The target is the Penicillium insertion element IS150 protein InsJ-like helix-turn-helix domain-containing protein.

Target sequence: MARNAVDIKARIIVLALKANGSSQAEIIELTGLSKSTIKRICARAVRQGFDPEKRPIEISDSHLVEGTSADEASPKKQQNPVEPKPEHDSE

Starting nanobody, numbered sequentially: QVQLVESGGGLVQAGGSLRLSCAASGFTDDIDVMAWYRQAPGKEREWVAAIDTADGSTKYADSVKGRFTISRDNAKNTVYLQMNSLKPEDTAVYYCYVYSDLSYWGQGTQVTVSA

This is the structural model for those sequences.
């Protein structure tokens, strides 16, 4: 919804294209993302251990972190007294 | 025009130390990340450590945490990897990596740790 935060699926696509050898221009064309956004996604991933030449291609949760600190409170807080909401119905 | 010049590799006994250097030059775009990767014989290249050039924050692979330190020369685009308490499993070709608009790789420097 908000265009300011890059969707996690788009970030996965950027990293996969980068790993597959796509040029920056190709990634822009395929994803519609700006040059600066693609650079930020890739730079953060590399800082977290992403290797674009690794085979099979590996993209992990740490490669997809946004923000300055991967340690900031996760949306999924510790389950203080409350059970997780495991049911993922439609949506 | 872009150059990555690596140095500092060699042969060392287990428990020893080495310091790798990589000087980056010829870049016209901002460098966003400098990192080290390594490739052991018969294995795929793996990430070792990275440093963000804007704020100096660092990240390490679990296998090297507490033993390796990545750092950057504050005067120029040179990245270092201080490797302490080396183990035979650290034996690999170590590659300097720079990310700007493109990915740039150094030629690699051999690190051999004898038991």
């Amino acid at each position: 919804m908000a265009r300011n935060a890059v969707d996690i699926k788009a970030r996965i696509i950027v990293l996969a294209l980068k790993a597959n050898g796509s040029s920056q221009a190709e990634i822009i064309e395929l994803t519609g993302l700006s040059k600066s956004t693609i650079k930020r996604i890739c730079a953060r991933a590399v800082r977290q251990g992403f290797d674009p030449e690794k085979r099979p291609i590996e993209i992990s949760d740490s490669h997809l972190v946004e923000g300055t600190s991967a340690d900031e409170a996760s949306p999924k807080k510790q389950q203080n007294p409350v059970e997780p909401k495991p049911e993922h119905d439609s949506e | 025009q872009v150059q990555l010049v690596e140095s500092g590799g060699g042969l060392v006994q287990a428990g020893g130390s080495l310091r790798l250097s990589c000087a980056a030059s010829g870049f016209t775009d901002d460098i966003d990340v400098m990192a080290w990767y390594r490739q052991a014989p018969g294995k795929e290249r793996e990430w070792v450590a990275a440093i963000d050039t804007a704020d100096g924050s660092t990240k390490y692979a679990d296998s090297v945490k507490g033993r390796f330190t990545i750092s950057r020369d504050n005067a120029k685009n040179t990245v270092y990897l201080q490797m302490n308490s080396l183990k035979p499993e650290d034996t690999a070709v170590y590659y300097c990596y720079v990310y700007s608009d493109l990915s740039y790789w150094g030629q690699g420097t051999q690190v051999t740790v004898s038991a």

Every structure and binding outcome here comes from prediction, with nothing measured experimentally.

The first mutant, Asp30Gly+Ala35Leu, alters CDR1 of the starting nanobody, which cannot be placed reliably on the target and so has no assignable contacts. Predicted binding is essentially unchanged. The mutant's position is also uncertain, and the starting design remains the baseline.

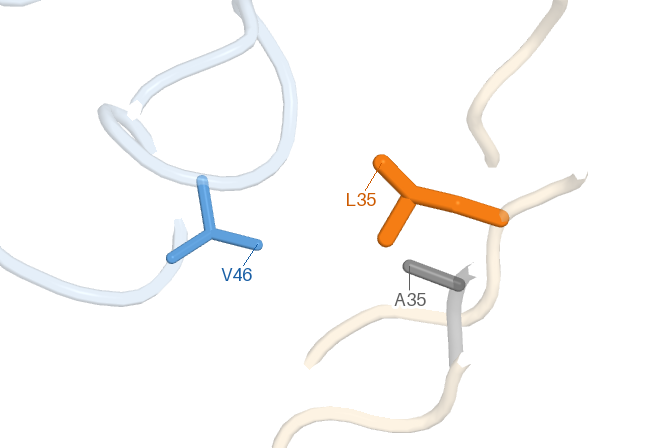
Ala35Leu near target Val46, with the old side chain in gray, the new one in orange and the target in blue. In every panel, a dashed line is a polar contact in that particular model; the text counts only contacts that most of the models share.

Asp30Pro puts a rigid residue at the same unplaced CDR1 aspartate. The modelled interaction stays about the same, still without a dependable binding mode, and the edit is not kept.

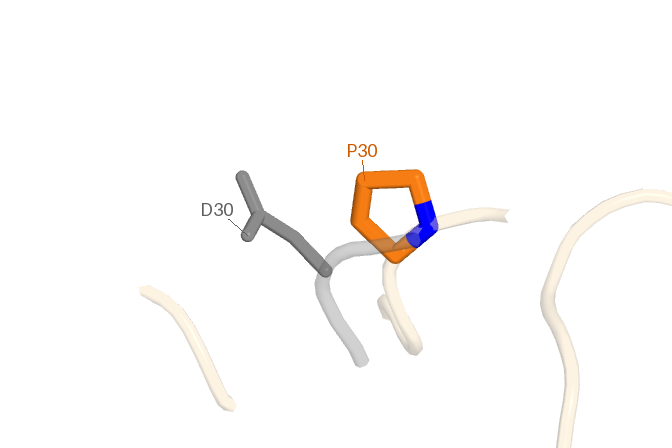
Asp30Pro, with no target residue near enough to draw.

Val33Ile slightly enlarges another CDR1 residue whose contacts are unknown. It is predicted to be tolerated, without benefit. The nanobody's placement remains unresolved and the baseline stands.

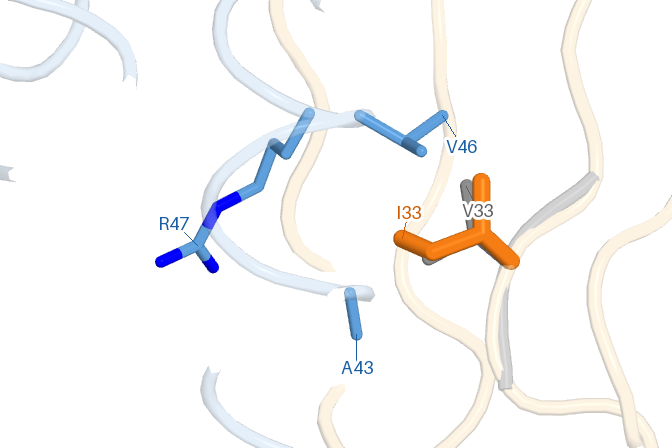
Val33Ile near target Ala43, Val46 and Arg47, with the old binder laid onto the new pose.

Asp30Pro+Asp52Glu pairs the proline with a longer acid in CDR2; neither aspartate has a defined partner. The pair is predicted to strengthen binding and becomes the baseline. A credible complex emerges: the Pro30 backbone hydrogen-bonds to target Lys39, while Glu52 lies against target Arg44 and Arg47, forming a salt bridge with the latter. Since proline alone made no difference, glutamate's extra reach probably matters, though the two edits may work together.

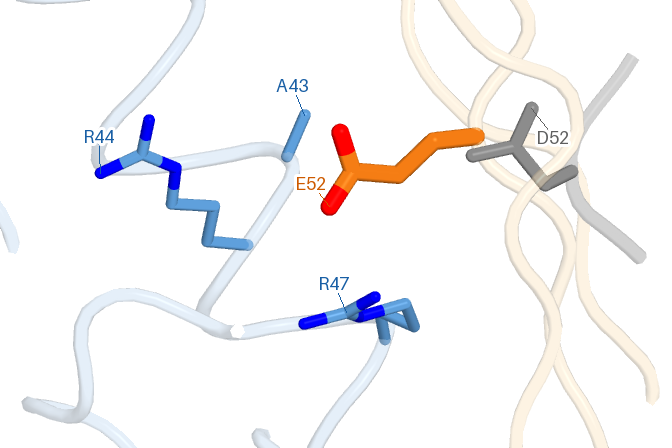
Asp52Glu with target Ala43, Arg44 and Arg47.

Lys59His replaces a CDR2 lysine that rests against target Gln48. The modelled interaction gets weaker, so lysine stays. Histidine contacts target Arg47 and hydrogen-bonds to Gln48, which leaves the loss unexplained.

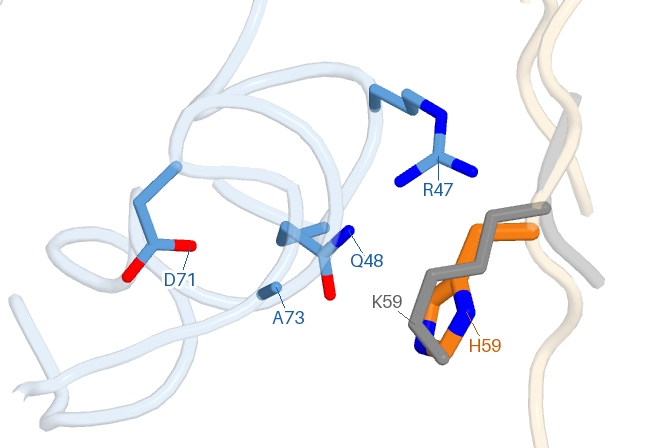
Lys59His with target Arg47, Gln48, Asp71 and Ala73.

Glu52Tyr substitutes an aromatic ring for the acid that touches target Arg44 and pairs with Arg47. This is predicted to destabilize the complex severely and is dropped. The nanobody no longer has a reliable placement, plausibly because tyrosine is bulkier and cannot balance the arginines' charge.

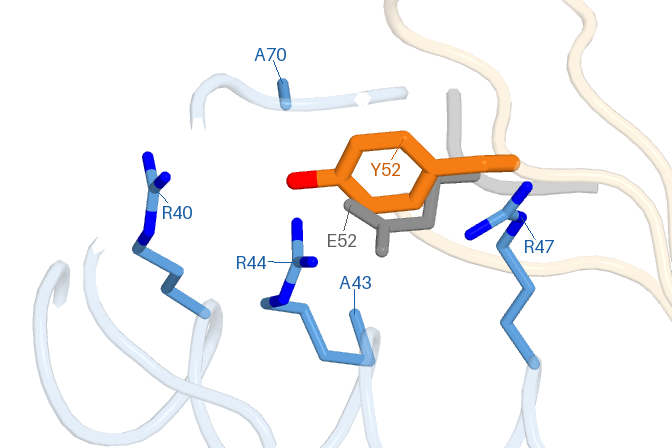
Glu52Tyr with target Arg40, Ala43, Arg44 and Arg47.

Ser57Thr adds a methyl group to a CDR2 serine that hydrogen-bonds to target Arg47. The edit is predicted to be advantageous and joins the baseline. Thr57 trades that bond for packing against the arginine. Elsewhere, binder Asp29 gains a salt bridge to target Lys39, and binder Trp105 meets target Pro52, so the benefit may come from a better overall fit.

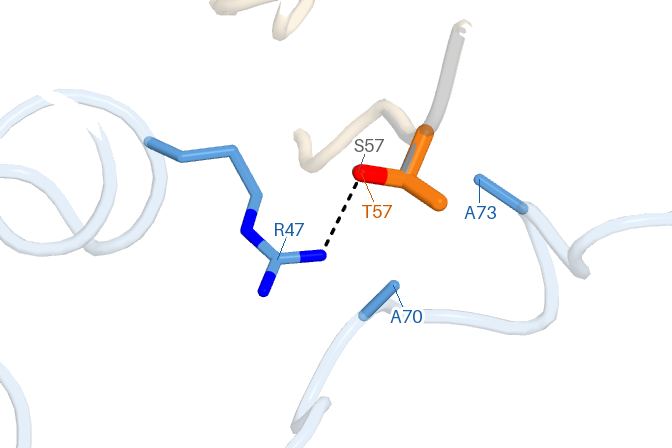
Ser57Thr near target Arg47, Ala70 and Ala73, with the old binder laid onto the new pose.

Val33Leu+Ser103Gly changes a valine sitting on target Ala43 and Val46 and a CDR3 serine hydrogen-bonded to target Lys18. The modelled interaction gets much weaker, and neither edit is kept. No trustworthy binding mode remains. Leucine may fit poorly, or glycine may cost a bond and loosen the loop; the effects cannot be separated.

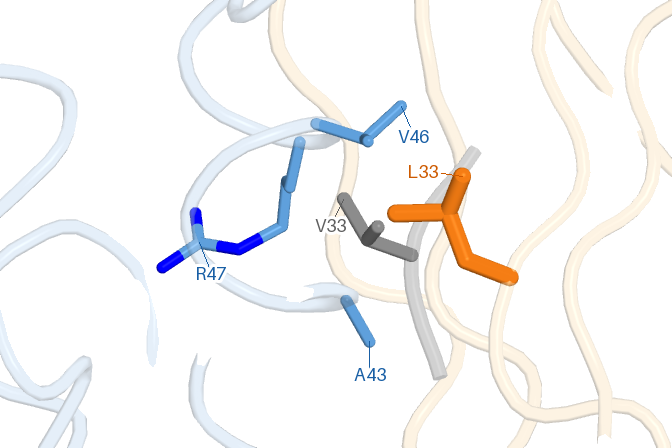
Val33Leu with target Ala43, Val46 and Arg47.

Leu102Asp places a charge where a CDR3 leucine leans on target Ser23. Predicted to stabilize the complex, it is carried forward. Asp102 forms a salt bridge with target Lys18, although binder Trp105 loses contact with target Pro52. An acid probably suits this polar, positively charged spot better than a hydrocarbon does.

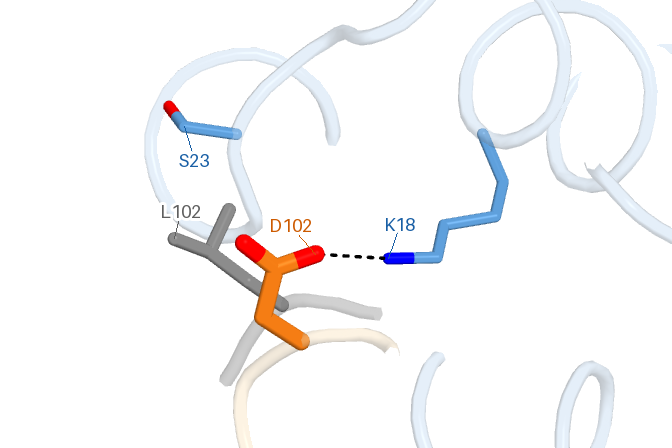
Leu102Asp with target Lys18 and Ser23.

Ala35Leu, now on its own, enlarges an alanine that only grazes target Val46. It is predicted to be very damaging and is discarded. The nanobody's position becomes uncertain, suggesting that leucine has no room here. In the first mutant, there was no settled interface for it to disrupt.

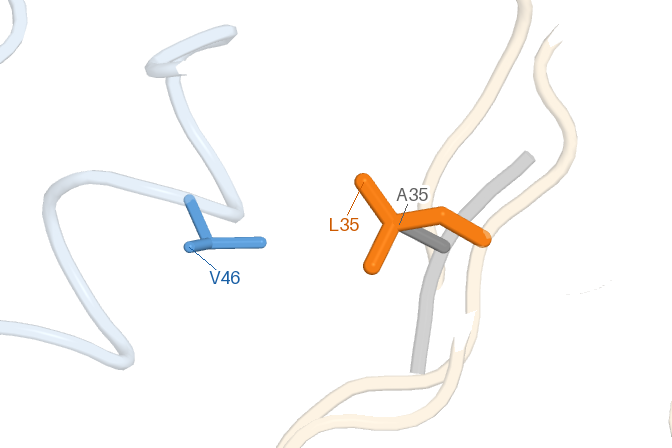
Ala35Leu beside target Val46.

Asp32His+Gly56Leu replaces a CDR1 aspartate salt-bridged to target Lys39 and a CDR2 glycine with no consistent partner. Together they are predicted to weaken binding, leaving the baseline unchanged. His32 touches Lys39 without the salt bridge, and Leu56 brushes target Ser74, Lys76 and Lys77. The nanobody shifts, gaining contacts through its Thr57 and Tyr60 but losing the Asp29 salt bridges and the Pro30 hydrogen bond. Loosened CDR1 anchoring is a plausible cause, though neither edit is isolated.

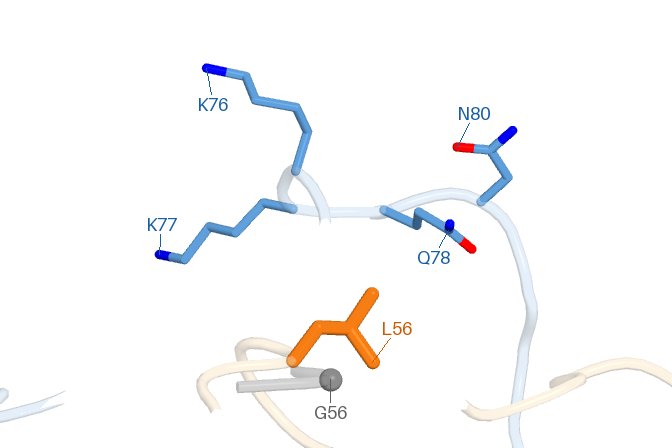
Gly56Leu with target Lys76, Lys77, Gln78 and Asn80.

Tyr97Phe+Asp102Gln alters two CDR3 residues: a tyrosine against target Val46 and Pro52, and the aspartate paired with target Lys18. The modelled interaction gets weaker and the mutant is set aside. Phe97 keeps both contacts, whereas Gln102 hardly reaches the lysine. The missing salt bridge is the likelier cause, but the lost tyrosine hydroxyl could contribute.

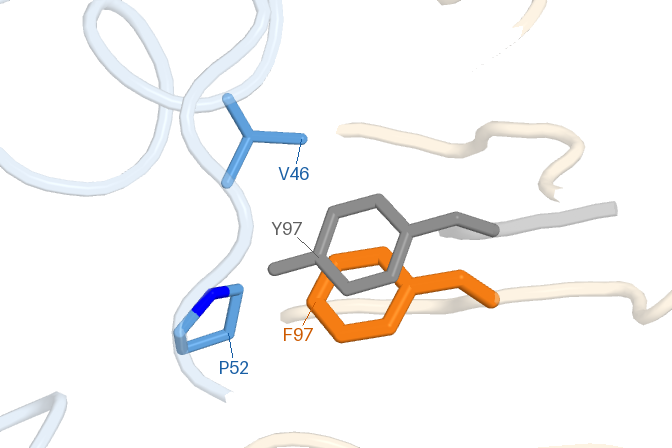
Tyr97Phe with target Val46 and Pro52.

Glu52Arg reverses the charge of a residue that now forms salt bridges with both target Arg44 and Arg47. It is predicted to weaken binding sharply, so glutamate stays. Arg52 sits close to target Arg44 and the nanobody moves, consistent with repulsion replacing attraction.

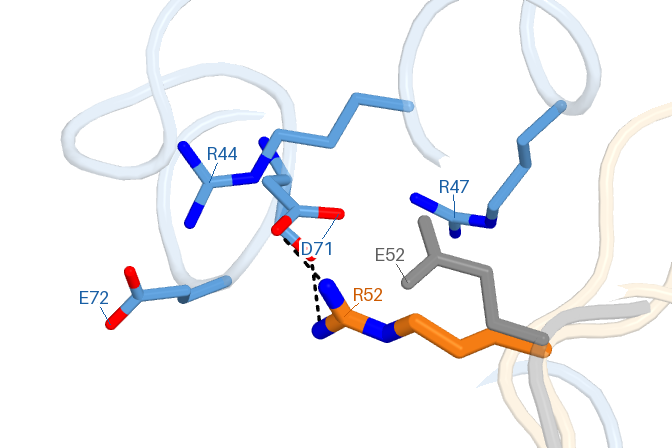
Glu52Arg near target Arg44, Arg47, Asp71 and Glu72, with the old binder laid onto the new pose.

Asp29Asn converts a CDR1 acid bridging target Lys35 and Lys39 into its amide. The edit is predicted to be highly damaging and is not retained. Asn29 only skims Lys35, and the repositioned nanobody loses the backbone hydrogen bonds from its Pro30 and Ser100 to Lys39. Binder Asp101 pairs with both lysines instead, apparently without compensating. Because asparagine has nearly the same shape as aspartate, charge is probably what counts.

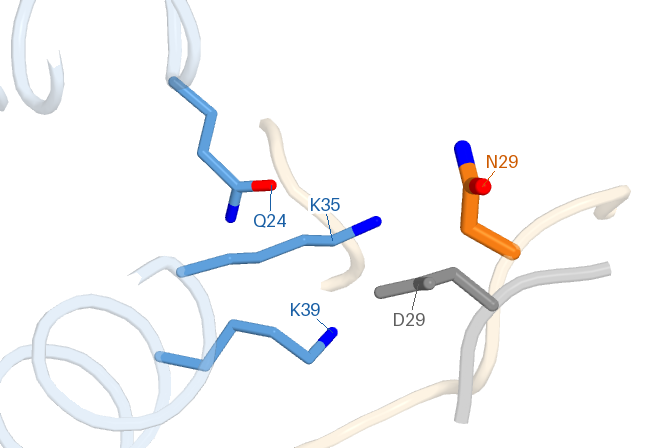
Asp29Asn with target Gln24, Lys35 and Lys39.

Ser103Gln lengthens the CDR3 side chain that hydrogen-bonds to target Lys18. This is predicted to destabilize the complex, and serine remains. As the nanobody shifts, Gln103 lies against target Pro52 and hydrogen-bonds to Glu53. These new contacts seem not to make up for the original arrangement.

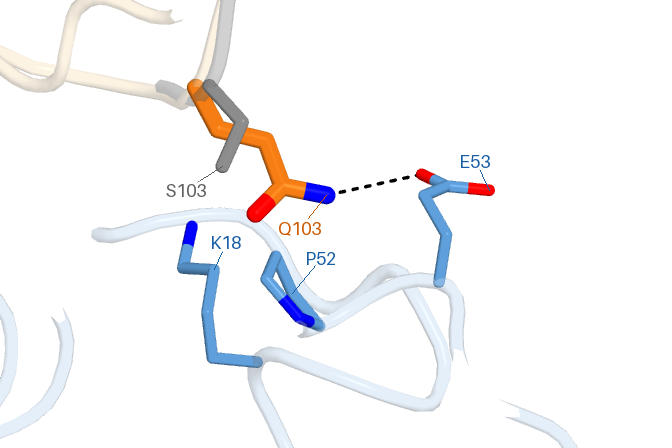
Ser103Gln with target Lys18, Pro52 and Glu53.

Asp32Trp+Ser103Met puts large hydrophobic residues in place of the partners of target Lys39 and Lys18, respectively. The modelled interaction gets far weaker, and both edits are dropped. The nanobody cannot be positioned with confidence. Added bulk or lost polar bonds at either site could be responsible.

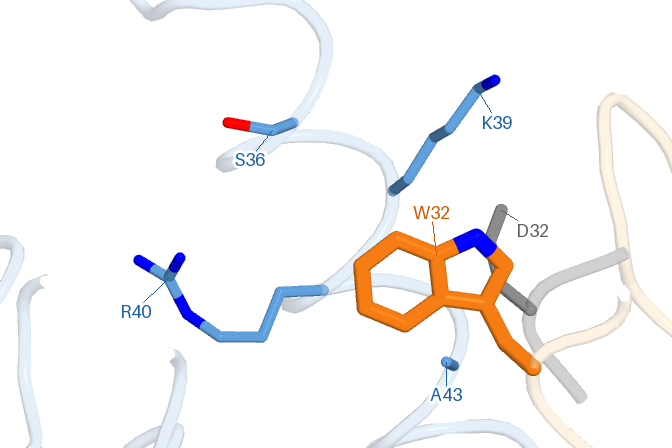
Asp32Trp with target Ser36, Lys39, Arg40 and Ala43.

Asp55Tyr changes a CDR2 aspartate with no persistent target contact. It is predicted to be tolerated but does not displace the baseline. The nanobody shifts, with Tyr55 lightly touching target Pro81 and binder Thr57 regaining a contact with target Arg47. Position 55 appears peripheral to the interface.

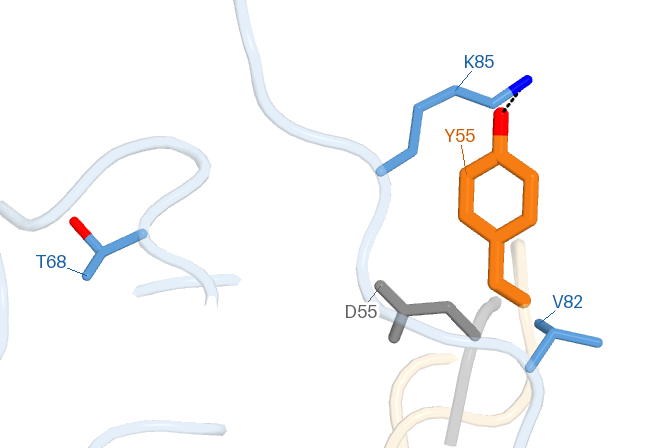
Asp55Tyr with target Thr68, Val82 and Lys85.

Asp32Ile exchanges the aspartate paired with target Lys39 for a branched hydrocarbon. It is predicted to weaken binding greatly and is rejected. Ile32 contacts target Lys39 and Ala43 but cannot form the salt bridge. Binder Pro30, Ala50 and Glu52 also lose contacts, while binder Thr57 and Asp101 gain some. All three mutants that remove Asp32 fare worse, suggesting that packing is no substitute for its charge.

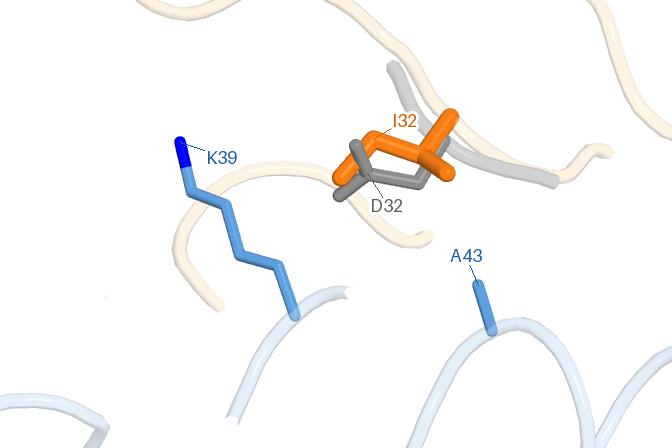
Asp32Ile with target Lys39 and Ala43.

The best design overall carries Asp30Pro+Asp52Glu+Ser57Thr+Leu102Asp. Its modelled interaction is far stronger than that of the starting nanobody, and its interface is predicted with moderate confidence.

Final nanobody: QVQLVESGGGLVQAGGSLRLSCAASGFTDPIDVMAWYRQAPGKEREWVAAIETADGTTKYADSVKGRFTISRDNAKNTVYLQMNSLKPEDTAVYYCYVYSDDSYWGQGTQVTVSA

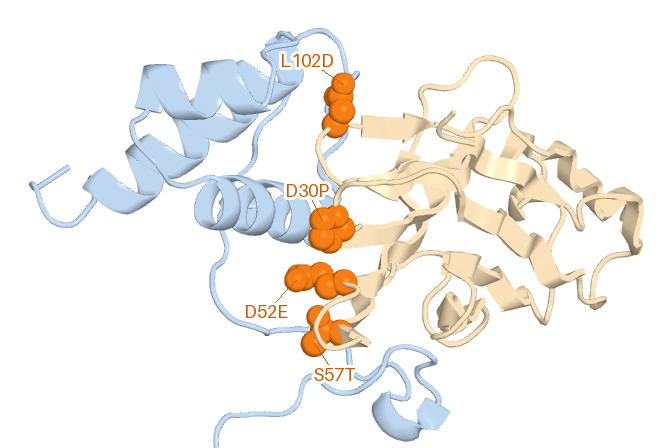
The final complex, with the target in pale blue, the binder in pale orange and side chains that differ from the start as orange spheres.

The predictions favor a binder that meets this target's basic residues with well-placed acids: Asp29 for target Lys35 and Lys39, Asp32 for target Lys39, Glu52 for target Arg44 and Arg47, and Asp102 for target Lys18. Hydrogen bonds reinforce these pairs, running from the backbones of binder Pro30 and Ser100 to target Lys39, and from the small, polar binder Ser103 to target Lys18. In CDR2, threonine is preferred to serine at 57 and lysine to histidine at 59, while 55 accepts either aspartate or tyrosine.

Alongside these charges, binder Val33, Tyr97 and Tyr99 cover a nonpolar surface formed by target Cys42, Ala43, Val46 and Pro52, and nearby binder position 35 is best left small. Framework residues also take part: Tyr37, Trp47 and Trp105 contact the target between Val46 and Glu53, and binder Glu44 pairs with target Lys54.

The predictions argue against neutralizing the paired acids, placing a positive charge opposite the target's arginines, or adding bulk at binder positions 35 and 103, even when a replacement makes new contacts.